The binder, an antibody Fv, covered a largely helical surface on a DprA winged helix domain-containing protein from unclassified Boseongicola. Small and aliphatic side chains lined one side of this surface, a short polar loop crossed the middle, and a methionine, a lysine and a tryptophan lay on the other side.

Target sequence: MDALDALEIATAYLRAAAPEFTVKDFSMNTGLNLDLATVTLDALASIGALEAGVGKGWDRSYVIKNRPSQRHGSF

Starting Fv: VH: QVQLVQSGAEVKKPGASVKVSCKASGYTFTELMMHWVRQAPGQRPEWMGWIFPENGNTKYSQKFQDRVNLTRDTSASTVFMELINLRFEDTAIYYCIREDWSRPWGQGTLVTVSS VL: EIVLTQSPLSLPVTLGQPASISCRSSQDLVFVFGISFLNWFQQRPGQSPRRLIYKNNNRVSGVPDRFSGSGSGTDFTLRISRVEAEDIGVYYCMQTLSNPYTFGQGTRLEIK

In silico complex, binder last:
Amino acid sequence: MDALDALEIATAYLRAAAPEFTVKDFSMNTGLNLDLATVTLDALASIGALEAGVGKGWDRSYVIKNRPSQRHGSF
Amino acid sequence: QVQLVQSGAEVKKPGASVKVSCKASGYTFTELMMHWVRQAPGQRPEWMGWIFPENGNTKYSQKFQDRVNLTRDTSASTVFMELINLRFEDTAIYYCIREDWSRPWGQGTLVTVSS
Amino acid sequence: EIVLTQSPLSLPVTLGQPASISCRSSQDLVFVFGISFLNWFQQRPGQSPRRLIYKNNNRVSGVPDRFSGSGSGTDFTLRISRVEAEDIGVYYCMQTLSNPYTFGQGTRLEIK
Repeated sequence: MDALDALEIATAYLRAAAPEFTVKDFSMNTGLNLDLATVTLDALASIGALEAGVGKGWDRSYVIKNRPSQRHGSF
Repeated sequence: QVQLVQSGAEVKKPGASVKVSCKASGYTFTELMMHWVRQAPGQRPEWMGWIFPENGNTKYSQKFQDRVNLTRDTSASTVFMELINLRFEDTAIYYCIREDWSRPWGQGTLVTVSS
Repeated sequence: EIVLTQSPLSLPVTLGQPASISCRSSQDLVFVFGISFLNWFQQRPGQSPRRLIYKNNNRVSGVPDRFSGSGSGTDFTLRISRVEAEDIGVYYCMQTLSNPYTFGQGTRLEIK
């Protein structure tokens, strides 16, 4: 299912991403559209992997709280 | 005023390629990704892919990924769509569209594939 | 690839009356938080399409509130509460959950 693919893609991005990034940064580097990118990042925030910042649309920001391990995509 | 101005109609033979340009003005070209969508007569629209002009990154429809190439020239505020190995079923109007799907779309470029 | 099937394909209506357009998906369009990635577009005669609804039930800014989206999972409906003359045209659903993004066949809204 593509929802699983989005979370796996996000996990891979977060292994080496800057500590703070925007939805635009994430979307540009993963190929997820704005809506799917935002929902995916908010899901990771809901489990504590990210902290959601302020902003809307492309400018919405996130701070990495728990960087995923290289062994598998778990947080 | 936002404008997306596309290159003119093309007639091609099967097996050829086509490159359609889309020149943007009236907004900051690098702020939004650009979609490409085509629509053959009487058919539903088909999404082909998108390009992010800031870094040139692309996402292609799995249907077209072996045949489509999206590029840009940021100094000219222009996106290009190249489709190779053309077939009769590639006859369609091709549109460039800003990420938010807002008007105006590009005016469309008719590509006709005919032997 | 996710197939979207619209019904009806032609919808004659009387001005001032409600209209409903159905879109069925071959696969579940729900992602986290119960959000469905289904969009509705309107194409008036002689114009480019515009997006009316995103994520199933969110109206794009500037779209009249007589347009609403509802449904979930695989079954979605666009409703126009009171049809006006400028609503004539073709309506498409489109999914943005899975590559490739796909459109329905379109529903032509016409005056009786």

Heavy- and light-chain residues carry the prefixes H: and L:, target residues have none, and numbering is sequential along each chain. All structures and outcomes here came from computational prediction and interface scoring, not from measurement.

At the outset, CDR-L1 lay on the hydrophobic patch around Leu36, Val39 and Ala43, and CDR-L3 reached Asn33 in the central loop. CDR-H2 covered Lys24, Met28 and Gly31, while CDR-H1 and CDR-H3 met Trp58. Each design was built on the running best and compared with it.

## Design 1: L:37 and L:96

Methionine in place of L:Phe37 and asparagine in place of L:Thr96 left predicted affinity about unchanged. In CDR-L1, the methionine still touched Asp35 and Leu36 but no longer reached Val39. In CDR-L3, the asparagine kept the backbone hydrogen bond to Asn33 and added a bond to Asp35. Loss and gain may have canceled, and neither replacement was kept.

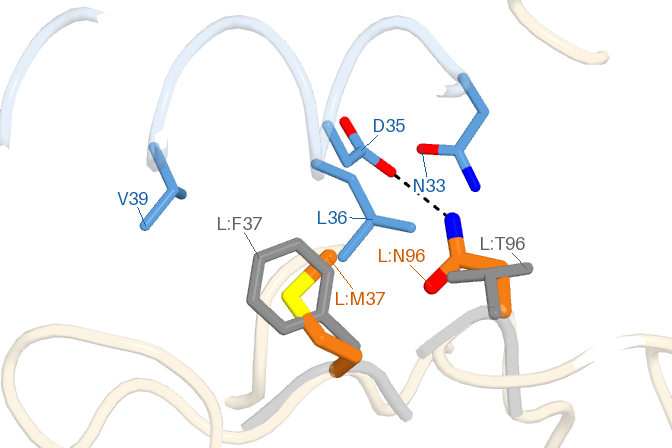
Methionine at L:37 and asparagine at L:96 near Asn33, Asp35, Leu36 and Val39, with old side chains gray, new ones orange and target residues blue. The close-ups each come from a single predicted structure, whose polar contacts are dashed; the text counts only contacts that most of the models share.

## Design 2: L:31 and L:33

With tyrosine in place of L:Phe31 and histidine in place of L:Phe33, the design underperformed badly in silico. The tyrosine hydrogen-bonded to Thr40 but lost Leu7. The histidine retained only Ala43, giving up Val39, Asp42 and Ser46. More polar rings probably suited this largely nonpolar patch less well.

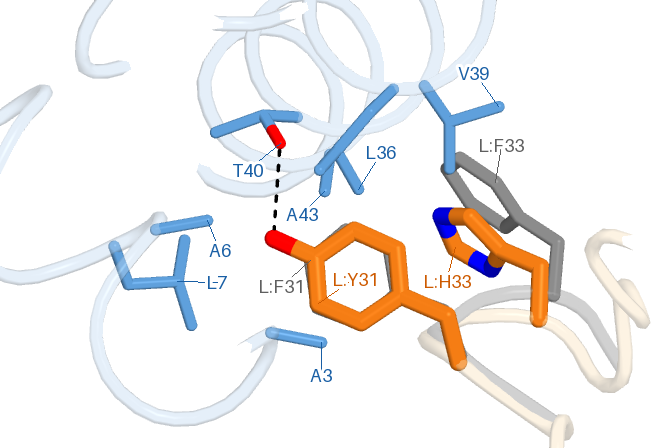
Tyrosine at L:31 and histidine at L:33 beside Leu7, Val39, Thr40 and Ala43.

## Design 3: H:52 and L:101

Tyrosine in place of H:Phe52, together with phenylalanine in place of L:Tyr101, was strongly disfavored by the calculation. H:Phe52 had rested on Lys24 and Met28, and L:Tyr101 had hydrogen-bonded to Asn33. Although the pair merely added one hydroxyl and removed another, no reliable binding mode emerged, so there were no new contacts to explain the result.

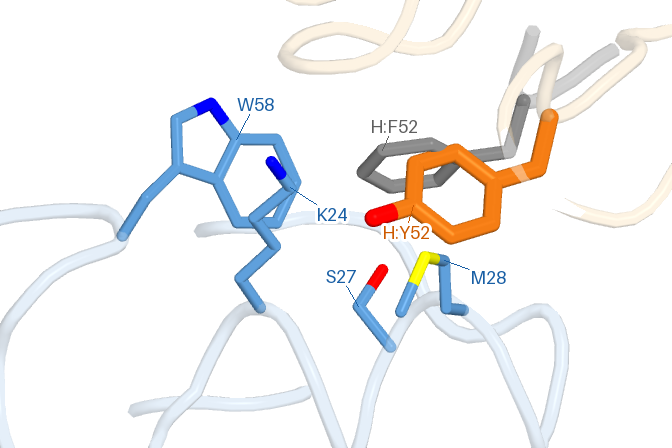
Tyrosine at H:52, laid onto the earlier design's pose, near Lys24, Ser27, Met28 and Trp58.

## Design 4: H:32 and L:97

Isoleucine in place of H:Leu32 and phenylalanine in place of L:Leu97 gave a design about level by the score. The isoleucine only grazed Trp58, which leucine had packed against. The phenylalanine, replacing a residue that hardly met the target, lay against Ala3 and Leu4 and formed a main-chain hydrogen bond with Ala3. The effects may have offset each other, and the starting design remained the running best.

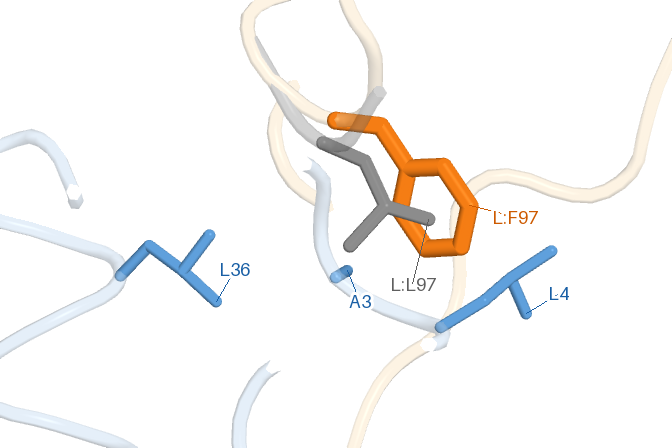
Phenylalanine at L:97 beside Ala3, Leu4 and Leu36.

## Design 5: H:28, L:32 and L:96

Predicted affinity increased with asparagine in place of H:Thr28, phenylalanine in place of L:Val32 and asparagine in place of L:Thr96. The valine had touched only Ala43, whereas the ring also spanned Ala3, Leu7, Val39 and Thr40. Position H:28 made no lasting contact before or after, and L:96 kept its backbone bond to Asn33. Fuller coverage of the hydrophobic patch was the likeliest cause, though it was not tested alone. All three replacements entered the running best.

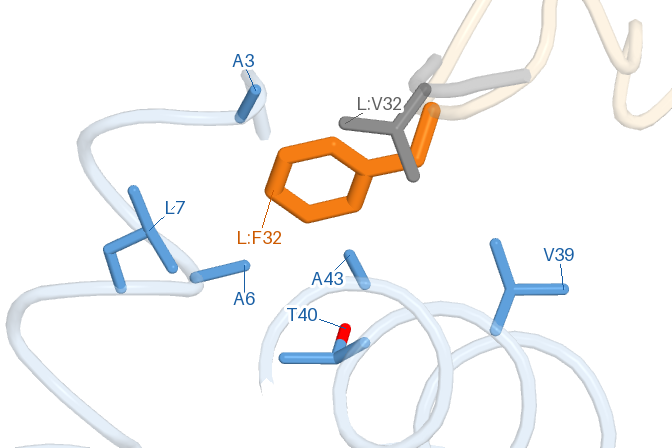
Phenylalanine at L:32 among Ala3, Leu7, Val39, Thr40 and Ala43.

## Design 6: H:99 and L:96

Arginine in place of H:Glu99 and glutamate in place of L:Asn96 made a much poorer predicted binder, whose position on the target was uncertain. H:Glu99, in CDR-H3, had hydrogen-bonded to the Leu34 backbone and touched Trp58. Arginine could not accept such a bond, and glutamate at L:96 would have put negative charge near Asp35. Either might have unsettled the interface.

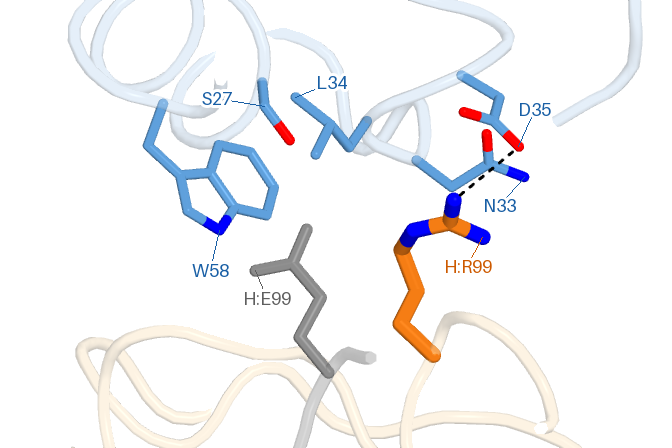
Arginine at H:99 near Asn33, Leu34, Asp35 and Trp58.

## Design 7: H:33 and H:50

The design with tryptophan in place of H:Met33 and glutamine in place of H:Trp50 outperformed the running best in silico. The methionine had only brushed Trp58, while the new indole hydrogen-bonded to Ser27 and covered Ser27, Met28 and Gly31. At H:50, packing on Gly31 gave way to a hydrogen bond with its backbone, plausibly a good match for a residue with no side chain. Both replacements were carried forward.

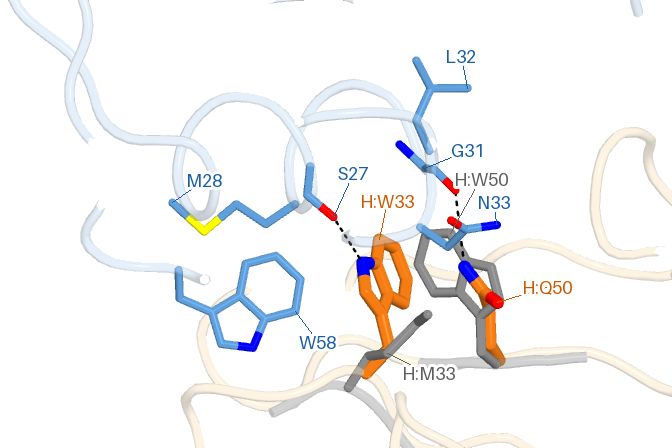
Tryptophan at H:33 and glutamine at H:50 facing Ser27, Met28 and Gly31.

## Design 8: L:37 and L:96

Alanine in place of L:Phe37 and threonine in place of L:Asn96 sharply decreased predicted affinity. The ring had covered Asp35, Leu36 and Val39, but alanine scarcely reached Leu36. Elsewhere, H:Gln50 lost its bond to Gly31, and L:Arg51 took over from L:Lys55 in pairing with Asp35. Since threonine preserved the backbone bond to Asn33, the missing ring was the more probable cause.

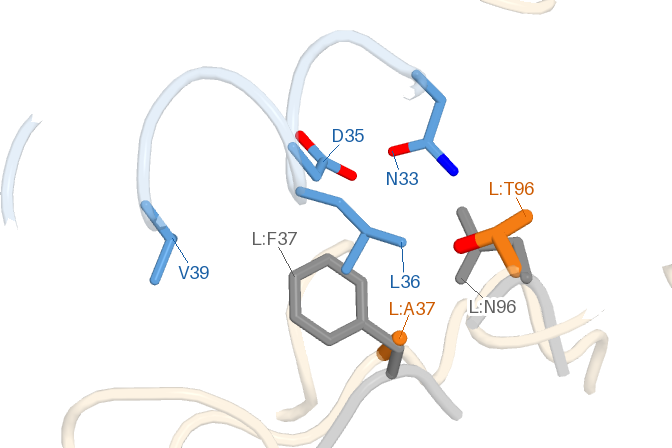
Alanine at L:37 and threonine at L:96 near Asn33, Asp35, Leu36 and Val39.

## Design 9: L:98 and L:101

With leucine in place of L:Ser98 and arginine in place of L:Tyr101, the design was far inferior by the score. Leucine touched Met1 but could not reproduce the serine's hydrogen bond to its backbone. Arginine made only glancing contact with Asn33, the tyrosine's former partner. CDR-L3 thus lost polar links that may have helped to position it.

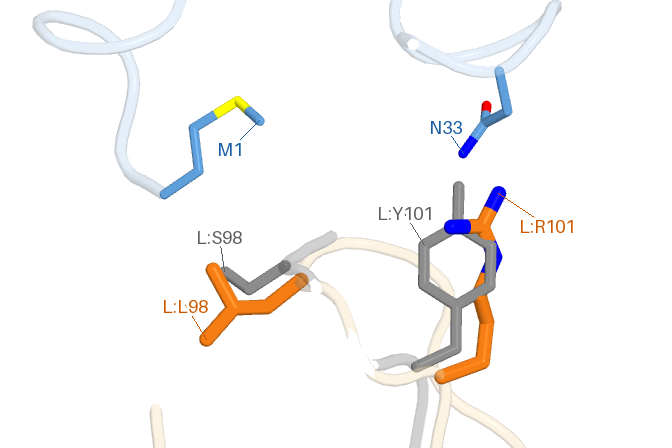
Leucine at L:98 and arginine at L:101 near Met1 and Asn33.

## Design 10: H:52, H:99 and L:101

Leucine in place of H:Phe52, methionine in place of H:Glu99 and isoleucine in place of L:Tyr101 were together disfavored by the calculation. Leucine kept Met28 but lost Lys24, and the salt bridge from H:Glu54 to Lys24 also disappeared. Methionine touched Asn33 but gave up Trp58 and the Leu34 backbone bond, while isoleucine lost hold of Asn33. Nonpolar side chains seemed poor substitutes for the hydrogen-bonding groups facing the central loop.

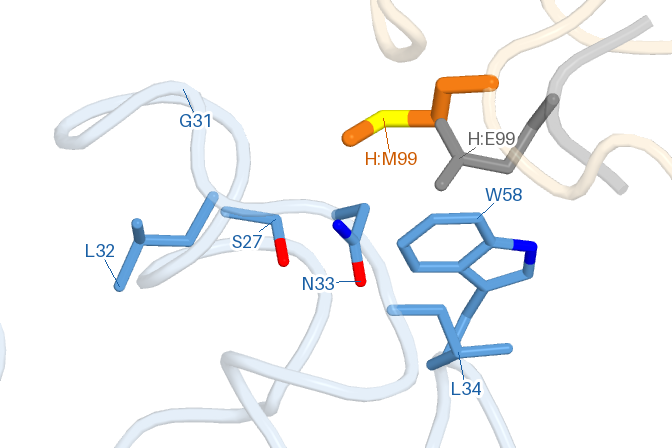
Methionine at H:99 near Asn33, Leu34 and Trp58.

## Design 11: H:33, H:52 and L:32

Proline in place of H:Trp33, asparagine in place of H:Phe52 and serine in place of L:Phe32 yielded a poorer predicted binder. Proline retained only Met28, and asparagine traded packing on Lys24 and Met28 for a bond to the Met28 backbone. Serine merely skimmed Val39 and Ala43. H:Gln50, H:Glu54 and H:Asn57 also lost polar contacts. Removing aromatic bulk from both sides of the interface probably outweighed the new bonds.

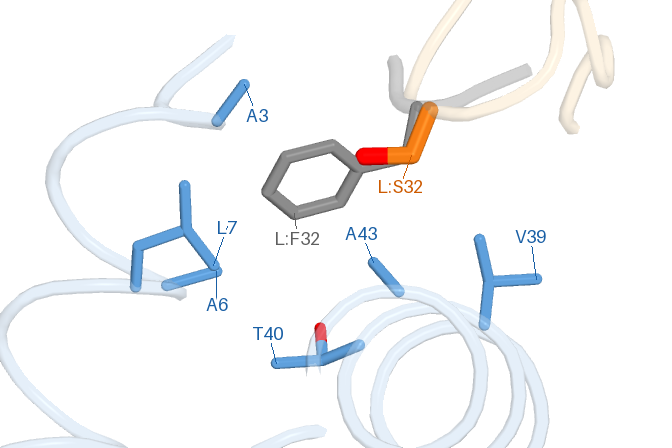
Serine at L:32 facing Ala3, Leu7, Val39, Thr40 and Ala43.

## Design 12: H:50 and L:96

Predicted affinity decreased steeply with leucine in place of H:Gln50 and tryptophan in place of L:Asn96, and no convincing complex was modeled. Leucine could not make the glutamine's bond to Gly31. L:96 had bonded to Asn33 through its backbone, a close approach that may have left little room for an indole.

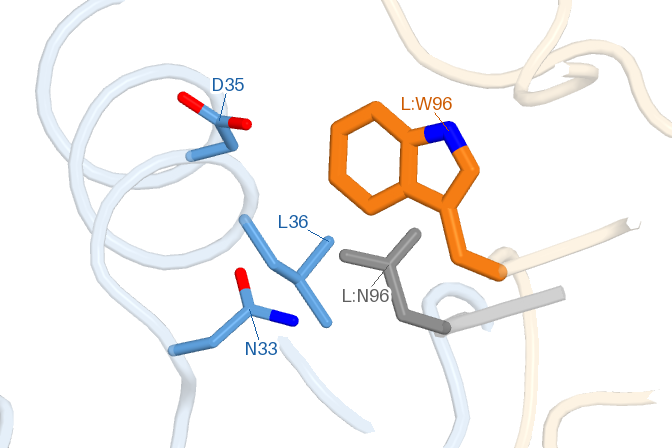
Tryptophan at L:96 near Asn33, Asp35 and Leu36.

## Design 13: H:59 and L:31

Glutamate in place of H:Lys59, combined with valine in place of L:Phe31, underperformed by a wide margin in silico. The glutamate still touched Gly31 but, lacking a donor group, lost the bond to its backbone. Valine kept Ala3 and Leu36 while losing Asp2, Ala6 and Val39. It appeared too short to span these neighboring helices, though either replacement could have contributed.

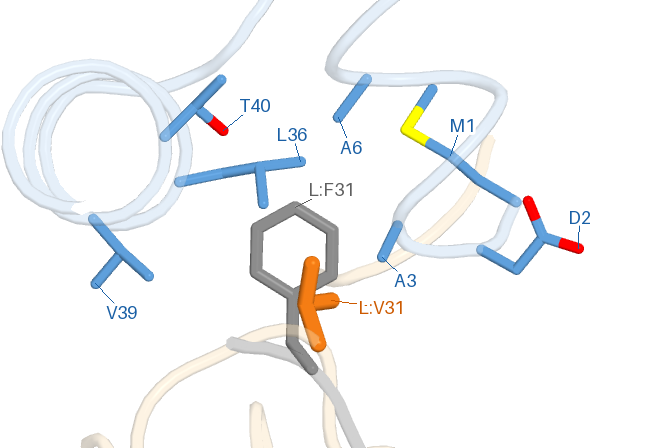
Valine at L:31 near Asp2, Ala3, Ala6, Leu36 and Val39.

## Design 14: H:52, L:31 and L:96

The calculation heavily disfavored asparagine in place of H:Phe52 with aspartate in place of both L:Phe31 and L:Asn96. It found no dependable placement for the Fv, so any explanation was tentative. The rings that had covered Met28 and the hydrophobic patch were gone, and the new carboxylates would have faced a surface already bearing Asp2 and Asp35.

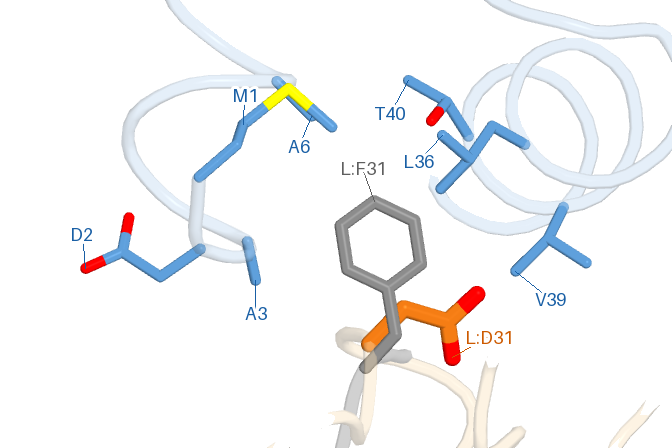
Aspartate at L:31, laid onto the earlier design's pose, near Asp2, Ala3, Leu36 and Val39.

## Design 15: H:32 and H:33

Phenylalanine in place of H:Leu32 and methionine in place of H:Trp33 produced a better predicted binder. Like leucine, the phenylalanine lay against Trp58. The restored methionine gave up the indole's contacts with Ser27, Met28 and Gly31 and met Trp58 instead, while H:Phe52 gained Ser27 and Trp58. Enclosing the target's tryptophan apparently outweighed both those losses and a new approach of like charges between H:Glu31 and Asp59. This design became the running best.

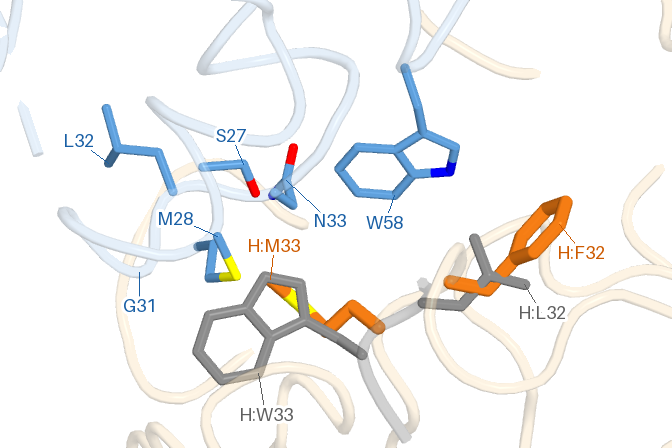
Phenylalanine at H:32 and methionine at H:33 near Ser27, Met28, Gly31 and Trp58.

## Design 16: H:54 and L:37

With isoleucine in place of H:Glu54 and leucine in place of L:Phe37, the design was inferior by the score. Isoleucine stayed on Met28 but could not form the salt bridge with Lys24. Leucine kept Asp35 and Leu36 but fell short of Val39. Methionine had lost the same contact in Design 1 with no net cost, which cautiously pointed toward the salt bridge.

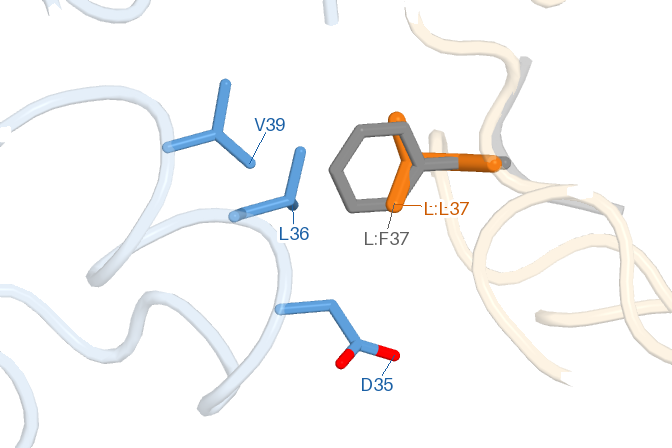
Leucine at L:37 beside Asp35, Leu36 and Val39.

## What the predictions favored

Design 15 was the overall best, far superior to the start by the score, with a confidently modeled interface. It differed from the start in carrying H:Asn28, H:Phe32, H:Gln50, L:Phe32 and L:Asn96.

Final Fv: VH: QVQLVQSGAEVKKPGASVKVSCKASGYNFTEFMMHWVRQAPGQRPEWMGQIFPENGNTKYSQKFQDRVNLTRDTSASTVFMELINLRFEDTAIYYCIREDWSRPWGQGTLVTVSS VL: EIVLTQSPLSLPVTLGQPASISCRSSQDLVFFFGISFLNWFQQRPGQSPRRLIYKNNNRVSGVPDRFSGSGSGTDFTLRISRVEAEDIGVYYCMQNLSNPYTFGQGTRLEIK

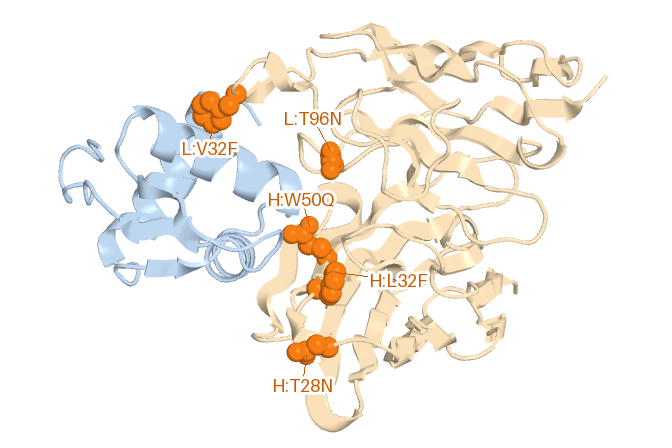
The whole final complex, with the target pale blue, the binder pale orange and side chains that differ from the start as orange spheres.

Because replacements were always made in groups, preferences at single positions remained inferences. Over the patch formed by Ala3, Leu7, Leu36, Val39 and Ala43, the predictions favored large nonpolar rings, with phenylalanine at L:31, L:32, L:33 and L:37, although methionine seemed tolerable at L:37. Around Met28 and Trp58 they favored a second hydrophobic cluster, made of H:Phe32, H:Met33 and H:Phe52.

Between these clusters, the preferred side chains were polar: H:Gln50 and H:Lys59 for the Gly31 backbone, H:Glu99 for the Leu34 backbone and L:Tyr101 for Asn33. A compact, neutral residue at L:96 suited the backbone bond to Asn33. The best design also retained charge pairs between H:Glu54 and Lys24 and between L:Arg51 and Asp35.

The calculations argued against shortening the CDR-L1 rings severely or making them polar, placing acidic or bulky groups at L:96, and removing the hydrogen-bonding partners of the central loop.